# Designing a nanobody against a transglycosylase SLT domain-containing protein

Target, from Gammaproteobacteria: MRKHFQAFLSVALTLTLSGHAIADIDNCFMEAAGRYKVPAKLLKAIALVESNNKTDAINGKNSDGSRDYGLMQINSQHLERLQPYRITAPVLVRDPCTNIHVGAWILAENLVTTKGNLWAAVGAYNAGFSTKPKVQKARRKYVAKVRNALQRIGE

Starting nanobody, numbered sequentially along its chain: QVQLQESGGGLVQAGGSLRLTCALSERSFLLAALGWFRQPPGKEREFVASLRLSSGRTHYTDSVKGRFTISRDNAENTLYLQMNSLKTEDTAVYYCAASATYSGLSPEDYAYWGQGTQVTVSS

Predicted starting complex, target first:
Amino acid sequence: MRKHFQAFLSVALTLTLSGHAIADIDNCFMEAAGRYKVPAKLLKAIALVESNNKTDAINGKNSDGSRDYGLMQINSQHLERLQPYRITAPVLVRDPCTNIHVGAWILAENLVTTKGNLWAAVGAYNAGFSTKPKVQKARRKYVAKVRNALQRIGE
Amino acid sequence: QVQLQESGGGLVQAGGSLRLTCALSERSFLLAALGWFRQPPGKEREFVASLRLSSGRTHYTDSVKGRFTISRDNAENTLYLQMNSLKTEDTAVYYCAASATYSGLSPEDYAYWGQGTQVTVSS
Repeated sequence: MRKHFQAFLSVALTLTLSGHAIADIDNCFMEAAGRYKVPAKLLKAIALVESNNKTDAINGKNSDGSRDYGLMQINSQHLERLQPYRITAPVLVRDPCTNIHVGAWILAENLVTTKGNLWAAVGAYNAGFSTKPKVQKARRKYVAKVRNALQRIGE
Repeated sequence: QVQLQESGGGLVQAGGSLRLTCALSERSFLLAALGWFRQPPGKEREFVASLRLSSGRTHYTDSVKGRFTISRDNAENTLYLQMNSLKTEDTAVYYCAASATYSGLSPEDYAYWGQGTQVTVSS
């Protein structure tokens, strides 16, 4: 996830054509949370921070040339390992339920890497695991945004 | 890679039953759905039933509702199709398939396929 330079962008290619009922997307968050053993409200908070809940969001402004796709802003670095499953960039944009499940899977992988440290896993969702001070700051900034979004969702 | 192998096909009289089995070679964290498709003689492959892995929710084509049941044994990594009250129009090659997307019921949405098993229903 290489998003720390472009956070909160209402991305230049964002299309707000949401045809989905909120209940259908909410069911996808609950299902993905149960399957990958991550909190559903946390996934919703990440989606709010990443795309403002816009299922068709595309970010092409990452400094490393990567792109981010859809509701959970799945980074193009994952496309190679998604290819055997036929999960392509167009799928990640047009199928929000698949997008949510991929995002949950990535967060769950981070949680394994951080040995259950939830907020370290969340920070890494955006900025990865580098020990460089710039990346450590990006992780902390992202975690703060996700905590704020959790308050707004859970009130 | 996920590999799929069907078994349990054969010849059966109308009104009879068969149980198809599909063995999967591995579990994948990204598989979204398992399904059964069939190809009747001279026709294109068509959807029969699917099972959503994240919820267990099932879907059936109208012509098999109430007669066919899709199910899974998670411990054995096995998908089943129980086919009851078989009709001659159920004659087809039956395929199991796996998808990693949540959006479709078409063959194009499924990335992994078995080789098929013949089911023949005689009157």

All structures and binding changes here are computed predictions, not experimental observations.

## 1. S28N, S103G and P107E

Problem: Is this variant predicted to bind more strongly or more weakly than the starting nanobody?

Solution: More weakly, with no reliable pose, so the start stays. Originally, S28 in CDR1 hydrogen-bonds to target R35 and Y85. In CDR3, S103 hydrogen-bonds to target D95, while P107 makes no stable contact. Glycine removes a hydroxyl and losing proline may loosen the loop, but their effects cannot be separated.

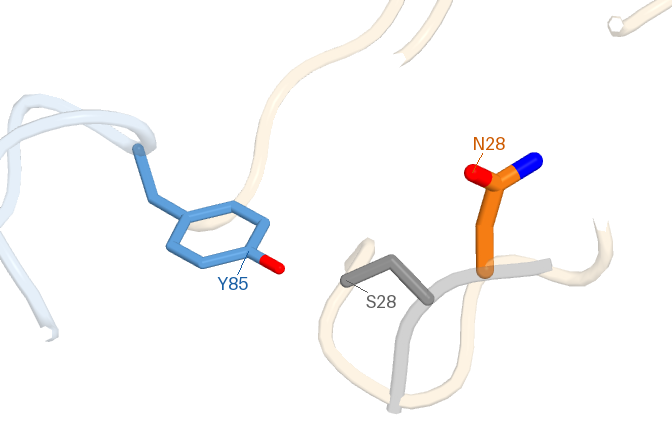
S28N near target Y85, overlaid on the earlier pose, with the old side chain gray, the new one orange and target residues blue. These views use one predicted model apiece and draw its polar contacts as dashes; the description keeps to bonds found in a majority of the models.

## 2. S28N

Problem: How does S28N alone affect the predicted favourability of binding?

Solution: It is essentially unaffected, and the start stays. Like serine, asparagine hydrogen-bonds to and rests against target Y85. Its backbone bond to target R35 disappears, while binder T101 gains contact with target V91. Either small polar residue seems to suit this spot.

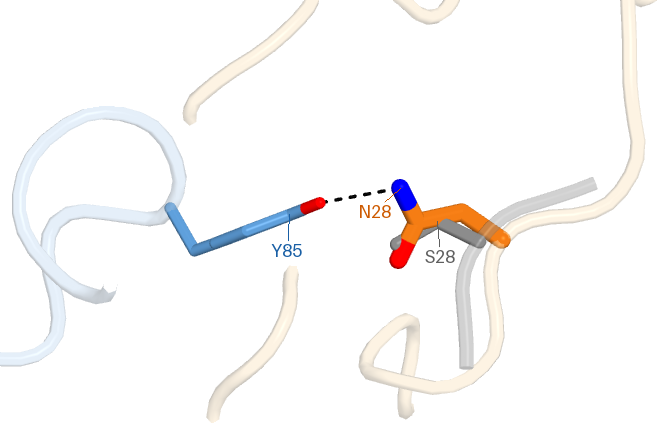
S28N beside target Y85.

## 3. S28N, F29P and S55T

Problem: In which direction, if any, does predicted binding move with these mutations?

Solution: Upward, and all three carry forward. In CDR1, N28 still contacts target Y85. P29 keeps phenylalanine's backbone bonds to target R35 and Y36 and adds packing against target W105. In CDR2, T55 touches target E31 as serine did. Proline may steady the loop, though this variant alone cannot assign credit.

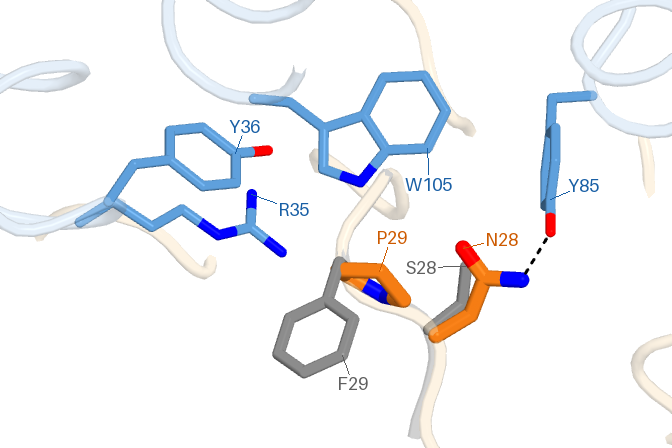
F29P and S28N with target R35, Y36, Y85 and W105.

## 4. A100L, Y102L and S103T

Problem: Is this CDR3 variant predicted to be worse at binding than the best design so far?

Solution: Yes, far worse, and it is dropped. Beforehand, A100 nestles against target Y85 and I87, and S103 contacts target D95. Y102 lies against target C97, T98 and H101, hydrogen-bonding to target R35 and H101 and, through its backbone, to target D95 and T98. The variant's pose is uncertain, but crowding at 100 or losing the tyrosine could be responsible.

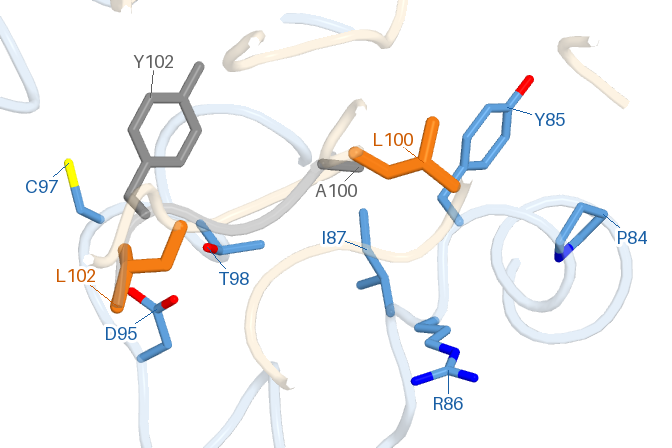
Y102L and A100L overlaid on the earlier pose, near target Y85, I87, C97 and T98.

## 5. A111L

Problem: Does A111L make the nanobody a weaker binder in the prediction?

Solution: Yes, so alanine stays. This CDR3 residue touches target Y85 and R86, whereas leucine touches only R86. New contacts elsewhere, including binder L30 against target I87, do not compensate. The larger side chain may fit this surface poorly.

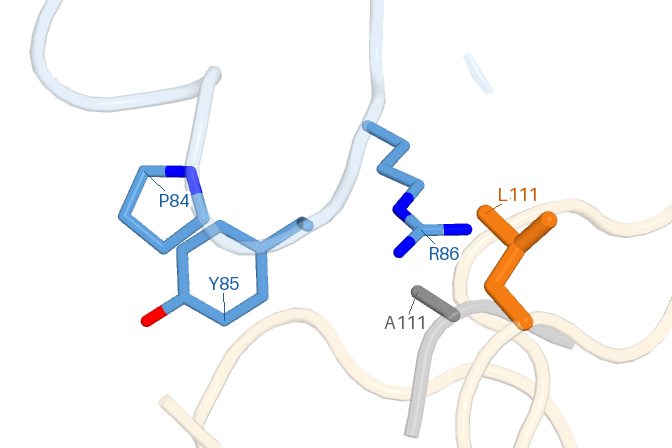
A111L beside target P84, Y85 and R86.

## 6. R52S

Problem: If the binder carried R52S, would its predicted binding get stronger?

Solution: No, it would weaken sharply, with no dependable pose, so arginine stays. R52 in CDR2 forms a salt bridge with target E31. Serine is short and uncharged, so losing that pairing is the likely cause.

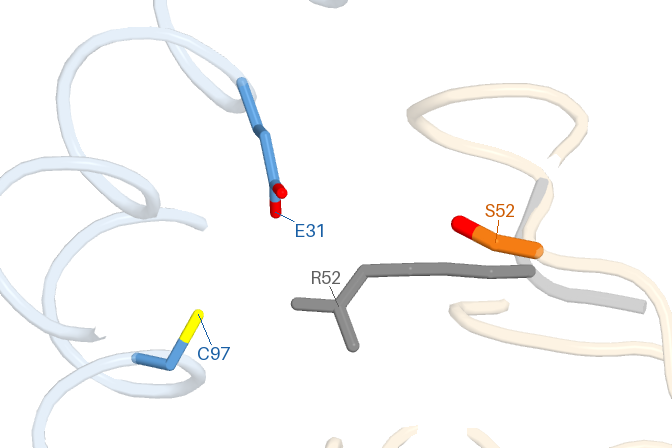
R52S with target E31 and C97.

## 7. R52L, Y102L and Y112F

Problem: Which better describes this variant's prediction: stronger or weaker than the best design so far?

Solution: Much weaker, and it is set aside. Its placement is uncertain, but leucines can reproduce neither R52's salt bridge to target E31 nor Y102's side-chain hydrogen bonds. In CDR3, Y112 rests on target Y85 and bonds to the backbone of target P84, and phenylalanine lacks its hydroxyl. Any of these losses could contribute.

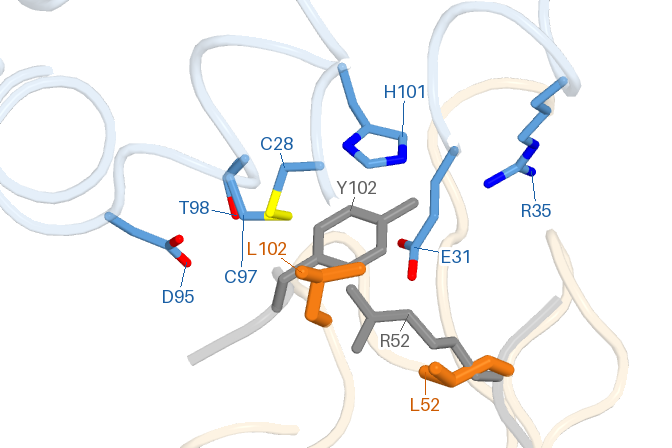
Y102L and R52L overlaid on the earlier pose, near target E31, R35, C97 and H101.

## 8. L30V, Y102N and Y112F

Problem: How do these mutations affect the predicted favourability of binding?

Solution: It falls steeply, and none is kept. L30 in CDR1 sits against target Y85 and W105, aromatic rings that the shorter valine may struggle to reach. N102 is polar but has no ring, and F112 again lacks a hydroxyl. No trustworthy pose emerges, and the blame cannot be divided.

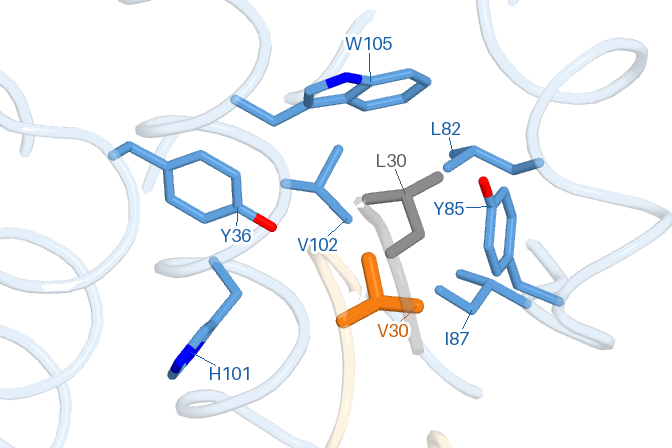
L30V among target Y36, Y85, I87 and W105.

## 9. Y102S

Problem: Which way, if at all, does Y102S shift predicted binding?

Solution: Far downward, with no settled pose, so tyrosine stays. Serine retains a hydroxyl but is probably too short to cover target C97, T98 and H101 or reach target R35. Changing this position alone is enough for a large predicted loss.

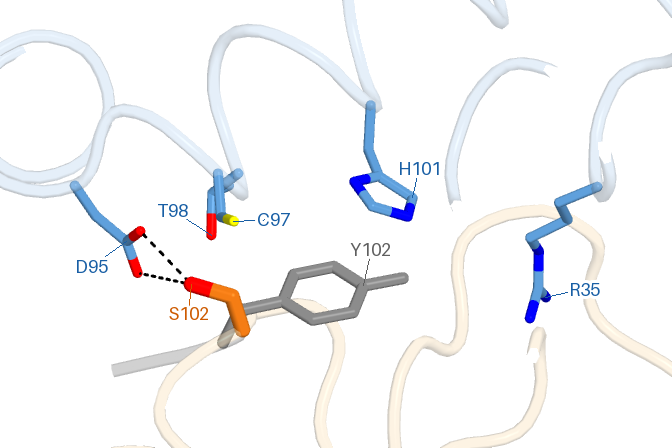
Y102S with target R35, D95, C97, T98 and H101.

## 10. P29F

Problem: Is the P29F reversion expected to bind worse than the best design so far?

Solution: Yes, so proline remains. The backbone bonds to target R35 and Y36 survive, but position 29 loses contact with target W105, and binder A111 with target Y85. This isolates a benefit of proline, plausibly from its compact shape or rigid backbone.

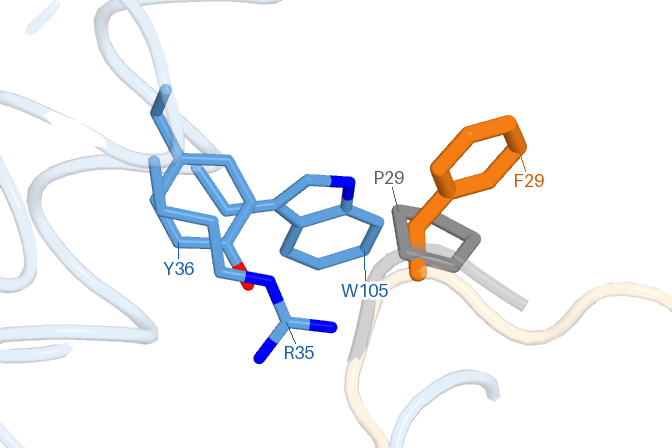
P29F beside target R35, Y36 and W105.

## 11. T55S

Problem: Does the T55S reversion weaken predicted binding?

Solution: No, it is about the same, and T55 stays. Both residues touch target E31. Binder R57 gains a salt bridge to that glutamate, while binder A111 loses contact with target Y85. Threonine's extra methyl group appears to matter little.

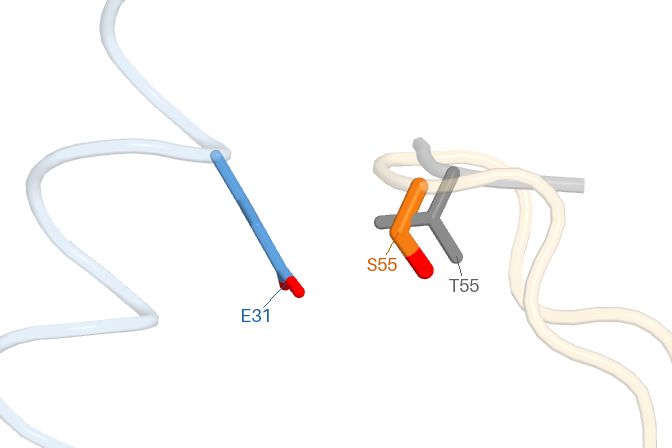
T55S beside target E31.

## 12. T101I

Problem: If the binder carried T101I, would it be expected to bind more strongly?

Solution: Yes, much more strongly, and this becomes the best design so far. In CDR3, threonine only grazes target R86, I87, V91, D95 and T98. Isoleucine settles against R86 and V91, its larger nonpolar side chain probably filling underused space. Binder S103 also gains a hydrogen bond to target D95, and binder E108 a backbone bond to target R86.

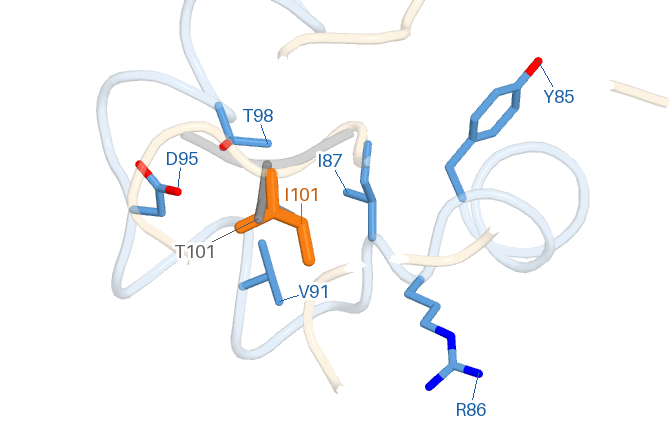
T101I among target R86, I87, V91, D95 and T98.

## 13. Y102W

Problem: Is Y102W predicted to bind more strongly or more weakly than the best design so far?

Solution: Far more weakly, so it is discarded. Tryptophan still lies against target C97, T98 and H101 and keeps the backbone bond to T98. However, the hydrogen bonds to target R35, H101 and D95 vanish. An aromatic ring alone seems insufficient.

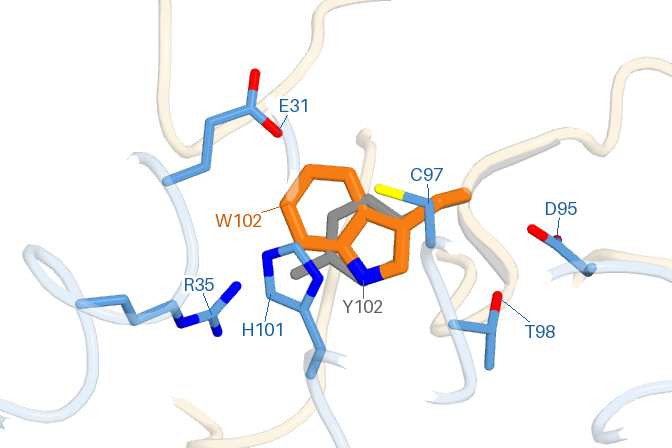
Y102W with target R35, D95, C97, T98 and H101.

## 14. Y102L

Problem: How does Y102L alone affect the computed favourability of binding?

Solution: It drops greatly, and tyrosine stays. Leucine touches target C97 and H101 but loses the same hydrogen bonds as tryptophan, along with packing on target T98. Gains elsewhere, such as binder S54 bonding to target E31, do not compensate. The substitutions here together suggest a need for both tyrosine's ring and its hydroxyl.

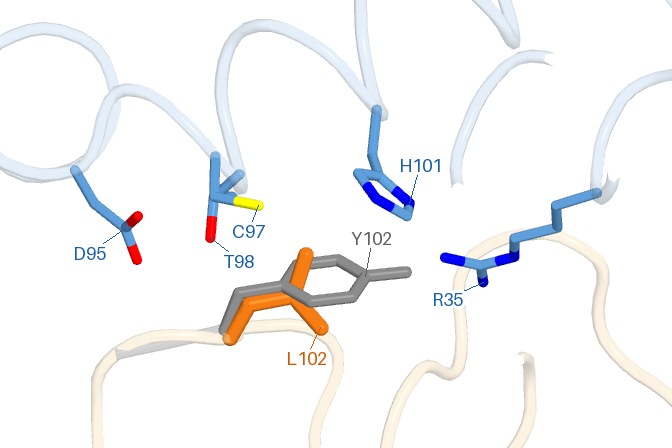
Y102L with target R35, D95, C97, T98 and H101.

## 15. P29L, I101V and S103Y

Problem: In which direction, if any, do these mutations move predicted binding?

Solution: Steeply downward, so none is adopted. L29 preserves the backbone bonds to target R35 and Y36. V101 touches target V91 but no longer R86. Y103 gives up serine's side-chain bond to target D95, yet bonds to target D24 and spreads over target D95, P96 and C97. Added contacts do not guarantee a better prediction, and no single mutation can be blamed.

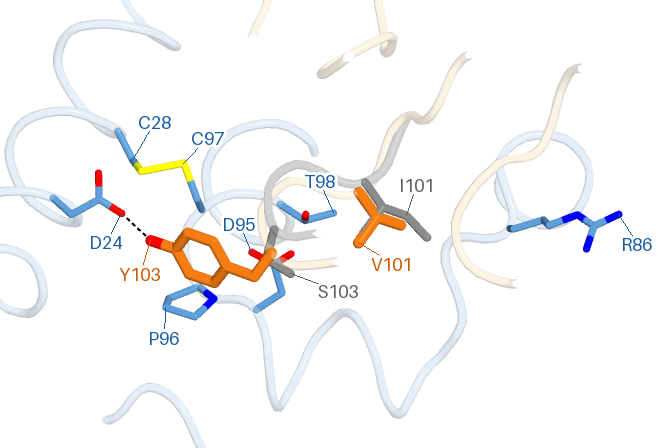
S103Y and I101V with target D24, R86, D95, P96 and C97.

## What the predictions favor

The best design overall comes from variant 12 and carries S28N, F29P, S55T and T101I. It has a confidently modelled interface and is predicted to bind far better than the start.

Final sequence: QVQLQESGGGLVQAGGSLRLTCALSERNPLLAALGWFRQPPGKEREFVASLRLSTGRTHYTDSVKGRFTISRDNAENTLYLQMNSLKTEDTAVYYCAASAIYSGLSPEDYAYWGQGTQVTVSS

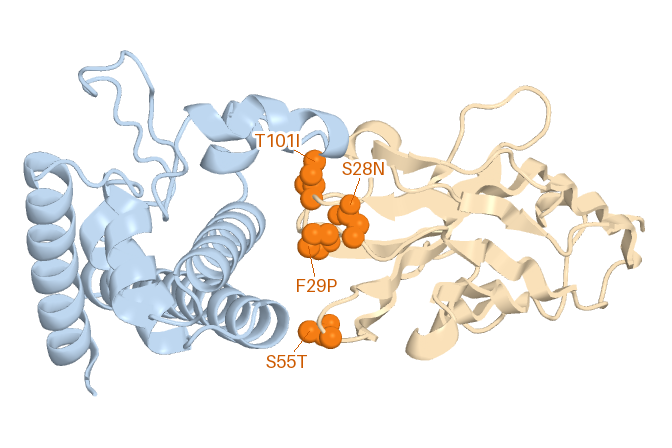
The final complex, with the target pale blue, the binder pale orange and side chains that differ from the start as orange spheres.

In CDR3, the predictions favor tyrosine at 102, which combines packing on target C97, T98 and H101 with hydrogen bonds to target R35 and H101. They also favor nonpolar isoleucine at 101 against target R86 and V91, and small alanine at 111.

In CDR2, they favor a positively charged arginine at 52 opposite target E31. In CDR1, they prefer proline to phenylalanine at 29, where the backbone meets target R35 and Y36. Position 28 accepts serine or asparagine, and 55 accepts serine or threonine.

Binder L30, A100, S103 and Y112 also support the modelled interface, but they change only in combinations, so their individual needs remain uncertain. The clearest things to avoid, by these predictions, are replacing Y102, removing the charge at 52 and adding bulk at 111.